# Improving a Minibinder Against Ribosomal Protein uL24, One Candidate at a Time

The target is the large ribosomal subunit protein uL24, which binds ribosomal RNA; the sequence used here may be one domain of it. The binder is a minibinder of 84 residues. Structures and outcomes alike are computed, not measured, so every effect on binding described here, however plausible, is only a prediction.

Target sequence: MKFRVDDEVIVIAGADKGHRGKILKVDRDKDKVVVEGAARVWKHVRQSQKNPQGGRLNKEMPMSASNVMLVDPSTGKPTRIGVRYLEDGSKERFAKASGESLGQIAPAKASKAAS

Starting binder sequence: DEEDRPRPFVIIFLDGKELIIQLKGLSEKEVEEAIESGELIGAAPVDPNDEEEIEDAVEFLIEELAEDYDIEGYEFRYDFELLQ

The predicted pose of the binder on its target:
């Protein structure tokens, strides 16, 4: 998973193609992201203790991470994300188009760099 | 106003023990009214030419519906030619 919460992205496929928004949640297990204002769906909610009136619910659907591209905060342009290891064994993201660092995504692992 | 534009939706409704899945052009207001009344139990905007997005939306909606509806054993019926 290359994306983080608060990344600005542009949707590149689907019904919301062209939408720009901030990542609200990341699901690493499913390789999905929730983007603010994108992929909003409706469902009918039956009367229950949680929803005593019932009715409708509108919520943002997670979308495949492959359907978004990062908007590089330093250039304002869409870019693919690369991952590279630093000398201390930590990982960082970088914008492939500009080569600029996007910050650390993981510290050096306790299992040491020899892995 | 982007909510007022008719756009393609995948929609889901119950017909007895069947979940009927259709593609339909609806405005957001029409969707809201149909969901509110229970005529539809799920709806998602989709690109009608993006089969993967449609399949993902259907899967998500079915998972969401299973939380509130007892749909175990229901038959799923696609009432359109998307899969061709």
């Amino acid at each position: 998973m290359k994306f983080r919460v608060d990344d600005e992205v542009i949707v590149i496929a689907g019904a919301d193609k062209g939408h720009r928004g901030k990542i609200l949640k990341v699901d690493r297990d499913k390789d999905k992201v929730v983007v603010e204002g994108a992929a909003r769906v409706w469902k009918h909610v039956r009367q229950s203790q949680k929803n005593p009136q019932g009715g409708r619910l509108n919520k943002e659907m997670p979308m495949s991470a492959s359907n978004v591209m990062l908007v590089d905060p330093s250039t304002g342009k869409p870019t693919r994300i690369g991952v590279r290891y630093l000398e201390d064994g930590s990982k960082e993201r970088f914008a492939k188009a500009s080569g600029e660092s996007l910050g650390q995504i993981a510290p050096a692992k306790a299992s040491k760099a020899a892995s | 106003d982007e909510e007022d534009r008719p756009r393609p939706f995948v929609i889901i409704f119950l017909d007895g023990k069947e979940l009927i899945i259709q593609l339909k052009g609806l405005s957001e207001k029409e969707v809201e009214e149909a969901i509110e009344s229970g005529e539809l139990i799920g709806a998602a905007p989709v690109d009608p030419n993006d089969e993967e997005e449609i399949e993902d939306a259907v899967e998500f909606l079915i998972e969401e519906l299973a939380e509130d509806y007892d749909i175990e054993g229901y038959e799923f019926r696609y009432d359109f030619e998307l899969l061709q």

The site on the target is largely basic. Strands carry K32, R40, V41, W42, K43, H44, R56 and K59, while nearby loops add G14, A15, D16, A39, R46, G55, M61, P62 and M63. W42 offers a broad aromatic surface, V41 and M61 are greasy, and D16 is an acid among many bases.

The starting binder meets this site with several elements. Helix 1 lays V31, E32 and I35 against W42, strand 3 pairs with the target's backbone at W42 and H44, and helix 2 runs past V41, K43, K59 and M61. Each candidate below carries one or more substitutions and is compared with the best design so far. A candidate that does better becomes the new reference; otherwise its substitutions are dropped.

## 1. V31M and A57R

Both substitutions are on helices. In the starting design, V31 on helix 1 rests against the target's W42, and A57 on helix 2 touches M61.

Predicted affinity increases, so M31 and R57 are both carried forward. M31 still covers W42, while R57 forms a salt bridge with D16 and lies along A39 and M61. A likely reason is charge: arginine is positive and D16 negative, whereas alanine had nothing to offer that acid. The two substitutions arrive together, so neither can claim the gain alone.

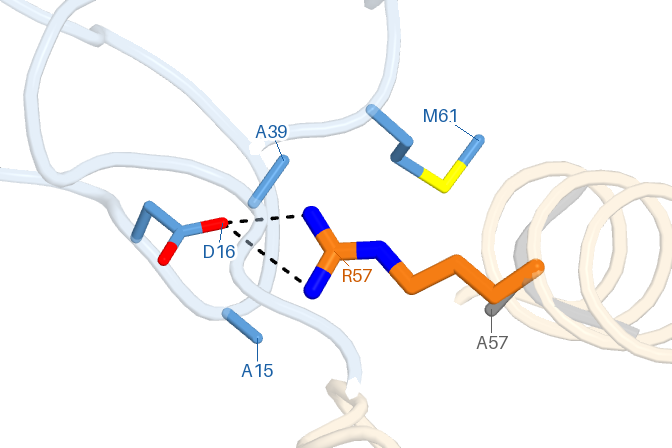
Close-up of A57R, with the old side chain in gray, the new one in orange, and target residues A15, D16, A39 and M61 in blue. Here and below, any dashes link polar atoms that lie close in one sampled model; only those that persist from model to model count as bonds in the text.

## 2. E53M, R57F and L61M

All three positions are on helix 2. E53 lies against G14 and A15 and its side chain hydrogen-bonds to the backbone of A15, though it is also near D16, an acid like itself. R57 holds the salt bridge to D16, and L61 covers V41.

Predicted affinity decreases sharply, and the best design so far stays as it was. M53 keeps only A15, F57 turns to V41 and M61, and the binder's new M61 reaches V41 and K43. Elsewhere, D68 loses its salt bridge with K43. The probable cost is polar: phenylalanine has no charge to pair with D16.

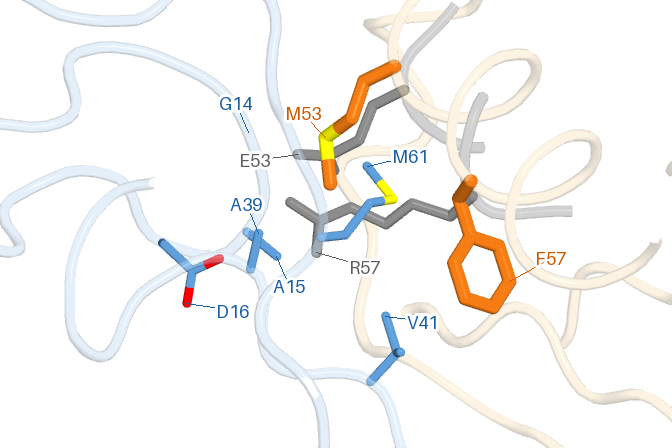
Close-up of R57F and E53M, with target residues G14, A15, D16, A39, V41 and M61.

## 3. A44V and F60Y

A44 is on strand 3 and touches the target's V41. F60, on helix 2, lies across V41, K59, M61 and P62.

Predicted affinity increases, and V44 and Y60 join the best design so far. Both residues keep the same neighbors as before. Around them, E32 regains contact with W42, the backbone of G38 bonds to H44, and D47 reaches A15. One plausible contribution is size, since valine offers V41 more greasy surface than alanine does. How much each substitution adds is not resolved.

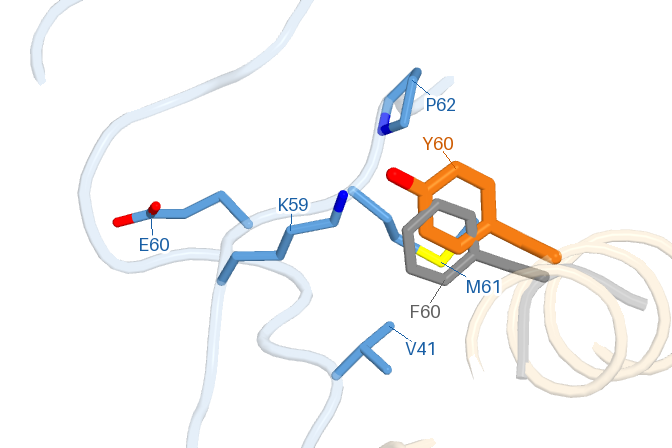
Close-up of F60Y, with target residues V41, K59, E60, M61 and P62.

## 4. D4Y, E32Q and E36D

D4 sits in a loop without lasting contact with the target. On helix 1, E32 lies against W42 and R56 and forms a salt bridge with R56; E36 also pairs with R56 and touches G55.

This time predicted affinity decreases, and none of the three is kept. Y4 still finds no lasting partner. Q32 stays beside W42 and R56 but gives up its salt bridge, while D36 keeps its own and loses G55. The backbone bond from G38 to H44 disappears too. Glutamine's lack of charge opposite R56 may explain part of the drop.

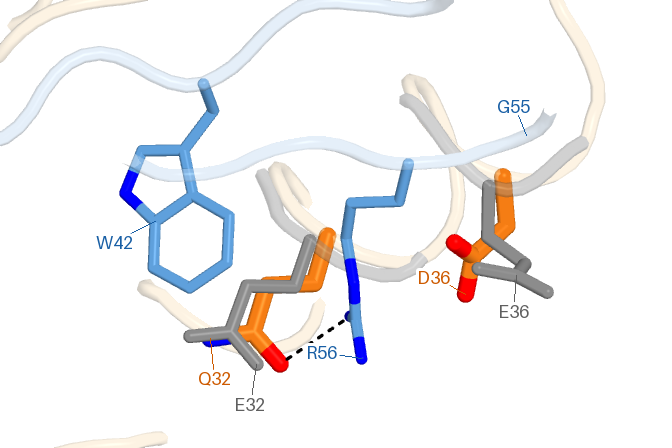
Close-up of E36D and E32Q, with target residues W42, G55 and R56.

## 5. V44A and R57A

Here V44 covers the target's V41, and R57 bridges to D16 while lying along A39 and M61. Alanine replaces both.

The result is a large decrease in predicted affinity, so V44 and R57 remain. A44 still meets V41, but A57 only grazes M61, and the salt bridge to D16 is gone. G38 loses its backbone bond to H44, and D47 its contact with A15, although E64 gains one with K43. The missing positive charge beside D16 is the likeliest culprit, but the smaller residue at 44 may contribute.

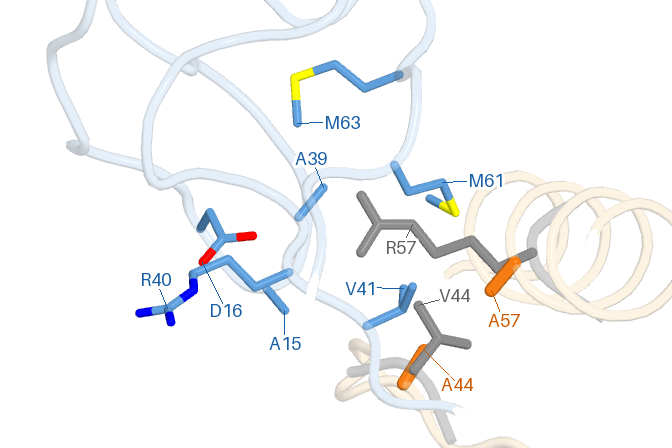
Close-up of R57A and V44A, with target residues A15, D16, A39, R40, V41, M61 and M63.

## 6. M31H and P45D

M31 covers W42 from helix 1. P45, at the end of strand 3, makes only slight contact with A15, D16 and R40.

Predicted affinity falls a long way, and the best design so far is unchanged. H31 has no lasting contact with the target, and E32 pulls back from W42 and R56. D45 does no more than brush A15. Histidine is more polar than methionine, which may suit the face of W42 poorly, though the new acid at 45 could also do harm.

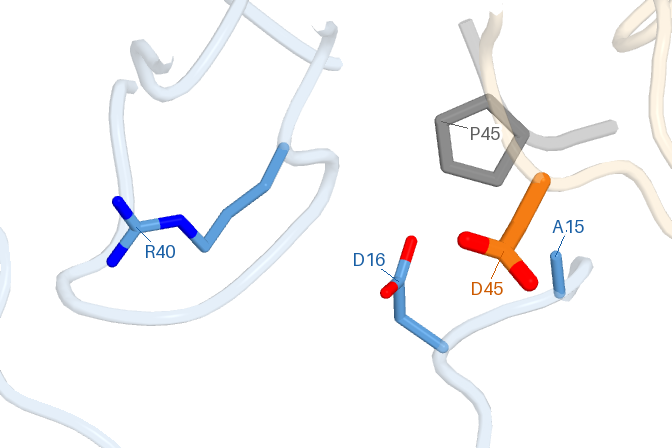
Close-up of P45D, with target residues A15, D16 and R40.

## 7. I35H and D47G

I35 is central to helix 1: its side chain lies among W42, K43, H44 and R56, and its backbone bonds to H44. D47, in a loop, touches G14 and A15.

Predicted affinity decreases greatly, and I35 and D47 stay. The model no longer places the complex reliably, so there are no new contacts to read. A sensible inference is that a polar histidine fills a greasy central position less well than isoleucine, but the loss of D47's side chain is mixed into the same result.

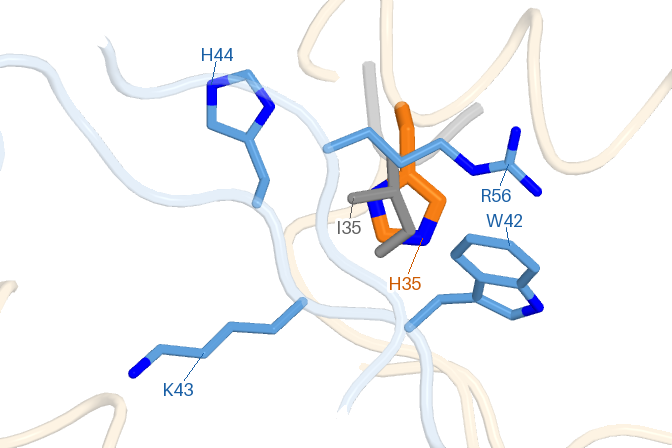
Close-up of I35H, with target residues W42, K43, H44 and R56.

## 8. I41R and D68A

I41 on strand 3 pairs backbone to backbone with H44. Toward the end of helix 2, D68 forms a salt bridge with K43.

Predicted affinity is essentially unchanged, and the best design so far stands. R41 keeps the pairing with H44, which is no surprise for a bond that does not use the side chain. A68 merely brushes K43, so that salt bridge is lost without visible penalty. The pair may be tolerated, or two opposing effects may cancel.

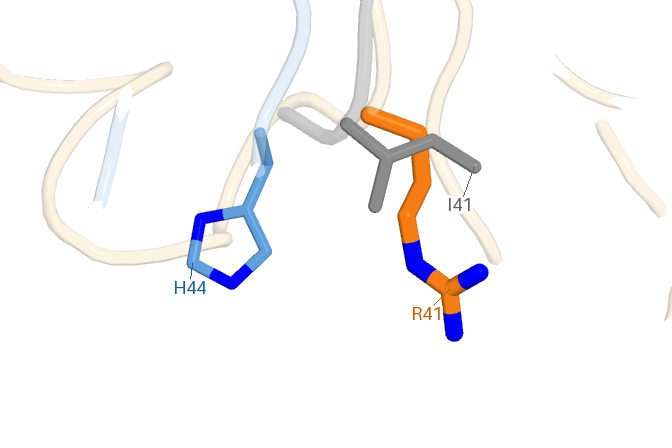
Close-up of I41R, with target residue H44.

## 9. M31V and R57A

These substitutions restore the starting residues at two positions, now with V44 and Y60 in place. M31 lies on W42; R57 pairs with D16 and touches A39 and M61.

Predicted affinity decreases by a large margin, so M31 and R57 are retained. V31 still covers W42, whereas A57 is left with a faint touch on M61. E28 gains a salt bridge with R40, but G38 loses its bond to H44. Since contact with W42 survives, the lost charge pairing at D16 is the more likely cause, though not an isolated one.

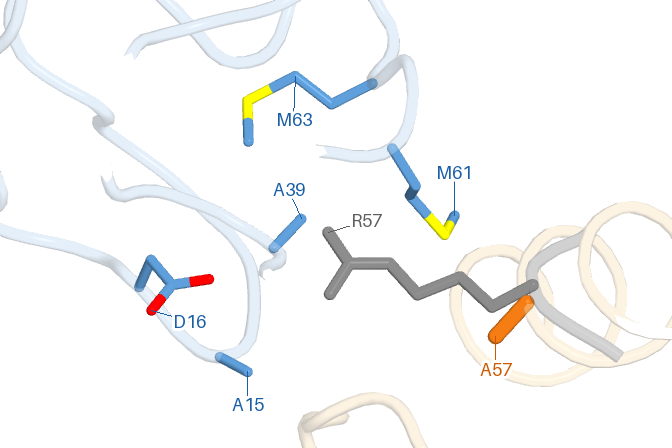
Close-up of R57A, with target residues A15, D16, A39, M61 and M63.

## 10. R7D and E36Q

R7, on strand 1, uses its side chain to hydrogen-bond to the backbone of A15. E36 on helix 1 touches G55 and forms a salt bridge with R56.

The outcome is a decrease in predicted affinity, and both original residues stay. D7 makes no lasting contact, Q36 has only light touches on H44, G55 and R56, and G38 again loses H44. Charge offers a reason at both places: D7 brings an acid toward the region of D16, and Q36 is neutral where R56 calls for an acid.

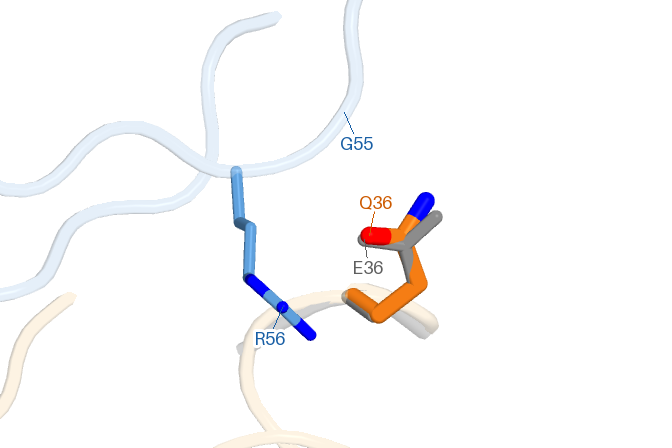
Close-up of E36Q, with target residues G55 and R56.

## 11. E36A and P45F

E36 again starts with its salt bridge to R56 and its contact with G55. P45 has faint contacts with A15, D16 and R40.

Predicted affinity decreases, leaving the best design so far in place. A36 just grazes H44 and R56. F45 does settle against A15, and E28 gains a salt bridge with R40, yet these additions do not make up the difference. Alanine cannot pair with the positive R56, which probably matters, but the role of F45 remains open.

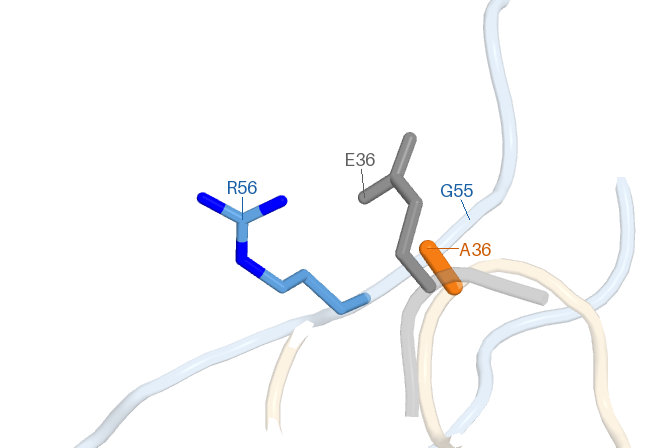
Close-up of E36A, with target residues G55 and R56.

## 12. D4Y, L65V and E67M

D4 is in a loop and has no lasting contact with the target. On helix 2, L65 lies against K43, while E67 touches the same lysine only lightly.

Predicted affinity increases, and Y4, V65 and M67 are all carried forward. Oddly, the direct contacts shrink: Y4 still has no partner, V65 just skims K43, and M67 has nothing lasting to hold. The contacts therefore do not explain the gain, nor do they show which substitution brings it.

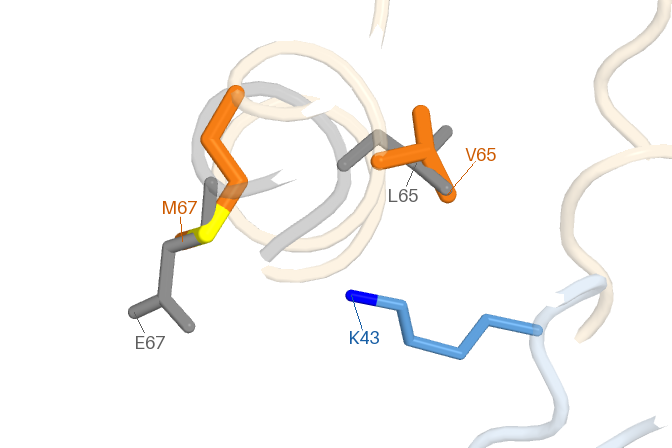
Close-up of L65V and E67M, with target residue K43.

## 13. V46R, E64R and Y69H

V46, in a loop, makes a faint contact with A15. E64 on helix 2 bonds to K43 through its backbone, and its side chain lies along K59 and forms a salt bridge with it. Y69 rests on the target's R46.

Predicted affinity drops steeply, and none of the three is adopted. The complex is not modelled with enough certainty to describe new contacts. Repulsion is a reasonable suspect, because R64 would put a positive charge where the target already has K43 and K59. The other two substitutions may add to the loss.

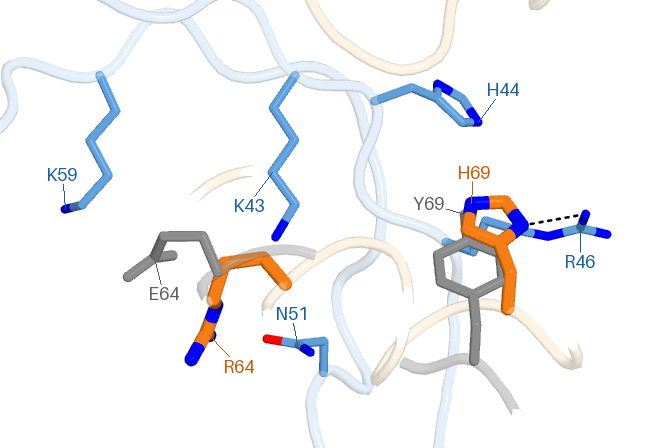
Close-up of E64R and Y69H, with target residues K43, H44, R46, N51 and K59.

## 14. P45D, R57I and E64Q

P45 only skims A15 and R40. R57 holds D16 by a salt bridge and lies along A39 and M61, while E64 pairs with K59 and bonds to K43 through its backbone.

There is a severe decrease in predicted affinity, so P45, R57 and E64 stay. With no dependable placement of the complex, the new contacts are unknown. Isoleucine and glutamine are both uncharged, so neither can replace the salt bridge at its position; the effects cannot be separated.

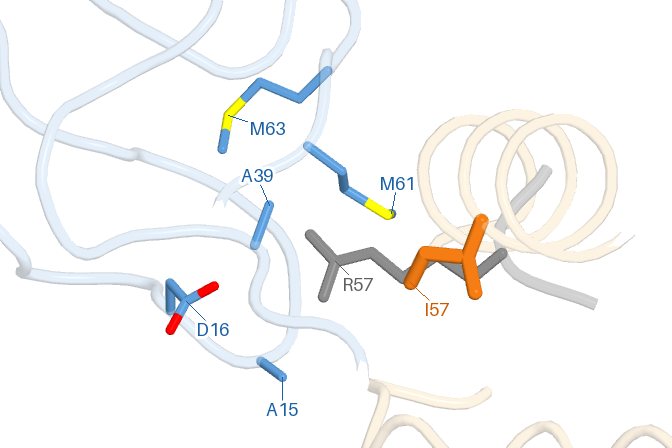
Close-up of R57I, with target residues A15, D16, A39, M61 and M63.

## 15. A43V and E64Q

A43 on strand 3 pairs backbone to backbone with W42. E64 again contributes its salt bridge to K59 and its backbone bond to K43.

Predicted affinity decreases heavily, and the best design so far keeps A43 and E64. The predicted pose is too uncertain to show what V43 or Q64 touches. Losing the negative charge opposite K59 is one likely factor. The bulkier side chain at 43 might be another, but nothing here tells them apart.

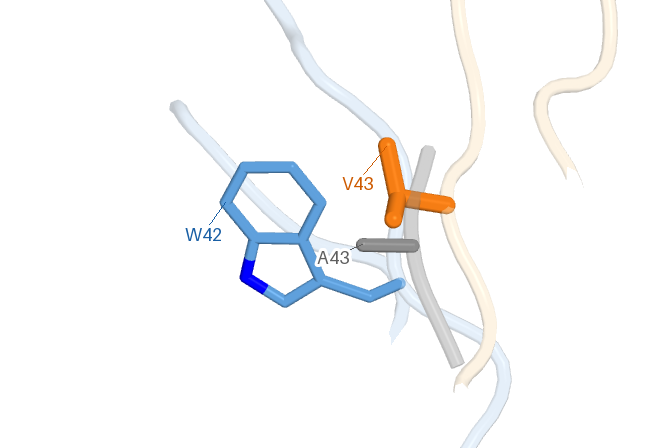
Close-up of A43V, with target residue W42.

## 16. E32D and R57M

E32 lies against W42 and R56 and pairs with R56. R57 keeps its salt bridge with D16 and its contacts with A39 and M61.

Predicted affinity declines strongly, and neither substitution is accepted. Once more the complex cannot be placed with confidence. Methionine is greasy and flexible but uncharged, so it cannot answer D16 as arginine does. Aspartate preserves the charge at 32 on a shorter side chain, and its share of the loss is unclear.

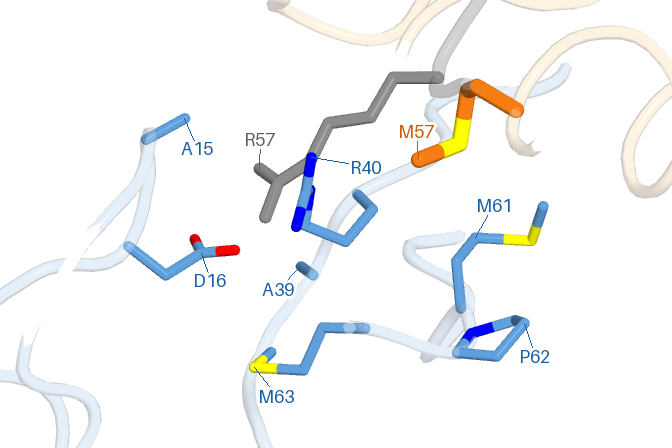
Close-up of R57M, with target residues A15, D16, A39, R40, M61, P62 and M63.

## The overall best design

The overall best is candidate 12, which differs from the start by D4Y, V31M, A44V, A57R, F60Y, L65V and E67M. Its predicted affinity is far higher than that of the starting design, and its interface is modelled with confidence.

Final binder sequence: DEEYRPRPFVIIFLDGKELIIQLKGLSEKEMEEAIESGELIGAVPVDPNDEEEIEDRVEYLIEEVAMDYDIEGYEFRYDFELLQ

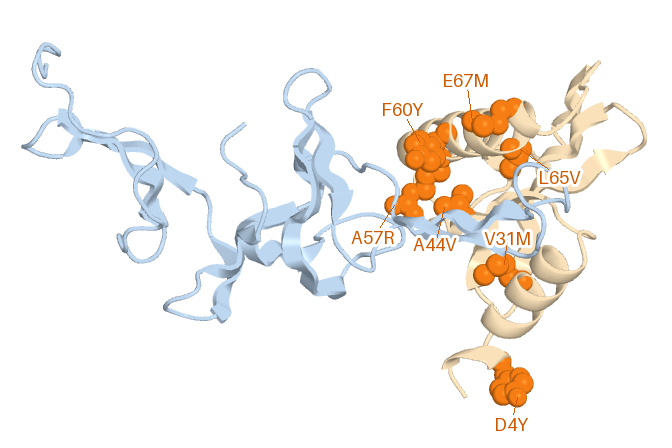
The whole final complex, with the target in pale blue, the binder in pale orange, and side chains that differ from the start as orange spheres.

## What this target wants from a binder

The predictions favor a binder that answers the target's charges and covers its greasy patches. Position 57 gives the most consistent lesson: arginine pairs with D16, and every candidate replacing it with alanine, phenylalanine, isoleucine or methionine falls far behind, though always alongside another substitution.

Opposite the basic residues, acids are favored. E32 and E36 face R56, and E64 faces K59; every candidate altering one of them does worse, again never in isolation. Not every salt bridge is essential, since D68A with I41R costs nothing overall.

Against W42, the predictions favor greasy side chains at 31 and 35, with methionine and isoleucine in the final design. Valine at 44 and tyrosine at 60 suit the area around V41, and Y60 also hydrogen-bonds to K59 in the final model. Strand 3 contributes through its backbone at 41 and 43.

What to avoid, on these predictions, is an uncharged residue at 57, a basic one at 64, or a polar one at 31 or 35. Finally, positions 4, 65 and 67 are a reminder that a predicted gain can come without a contact to explain it.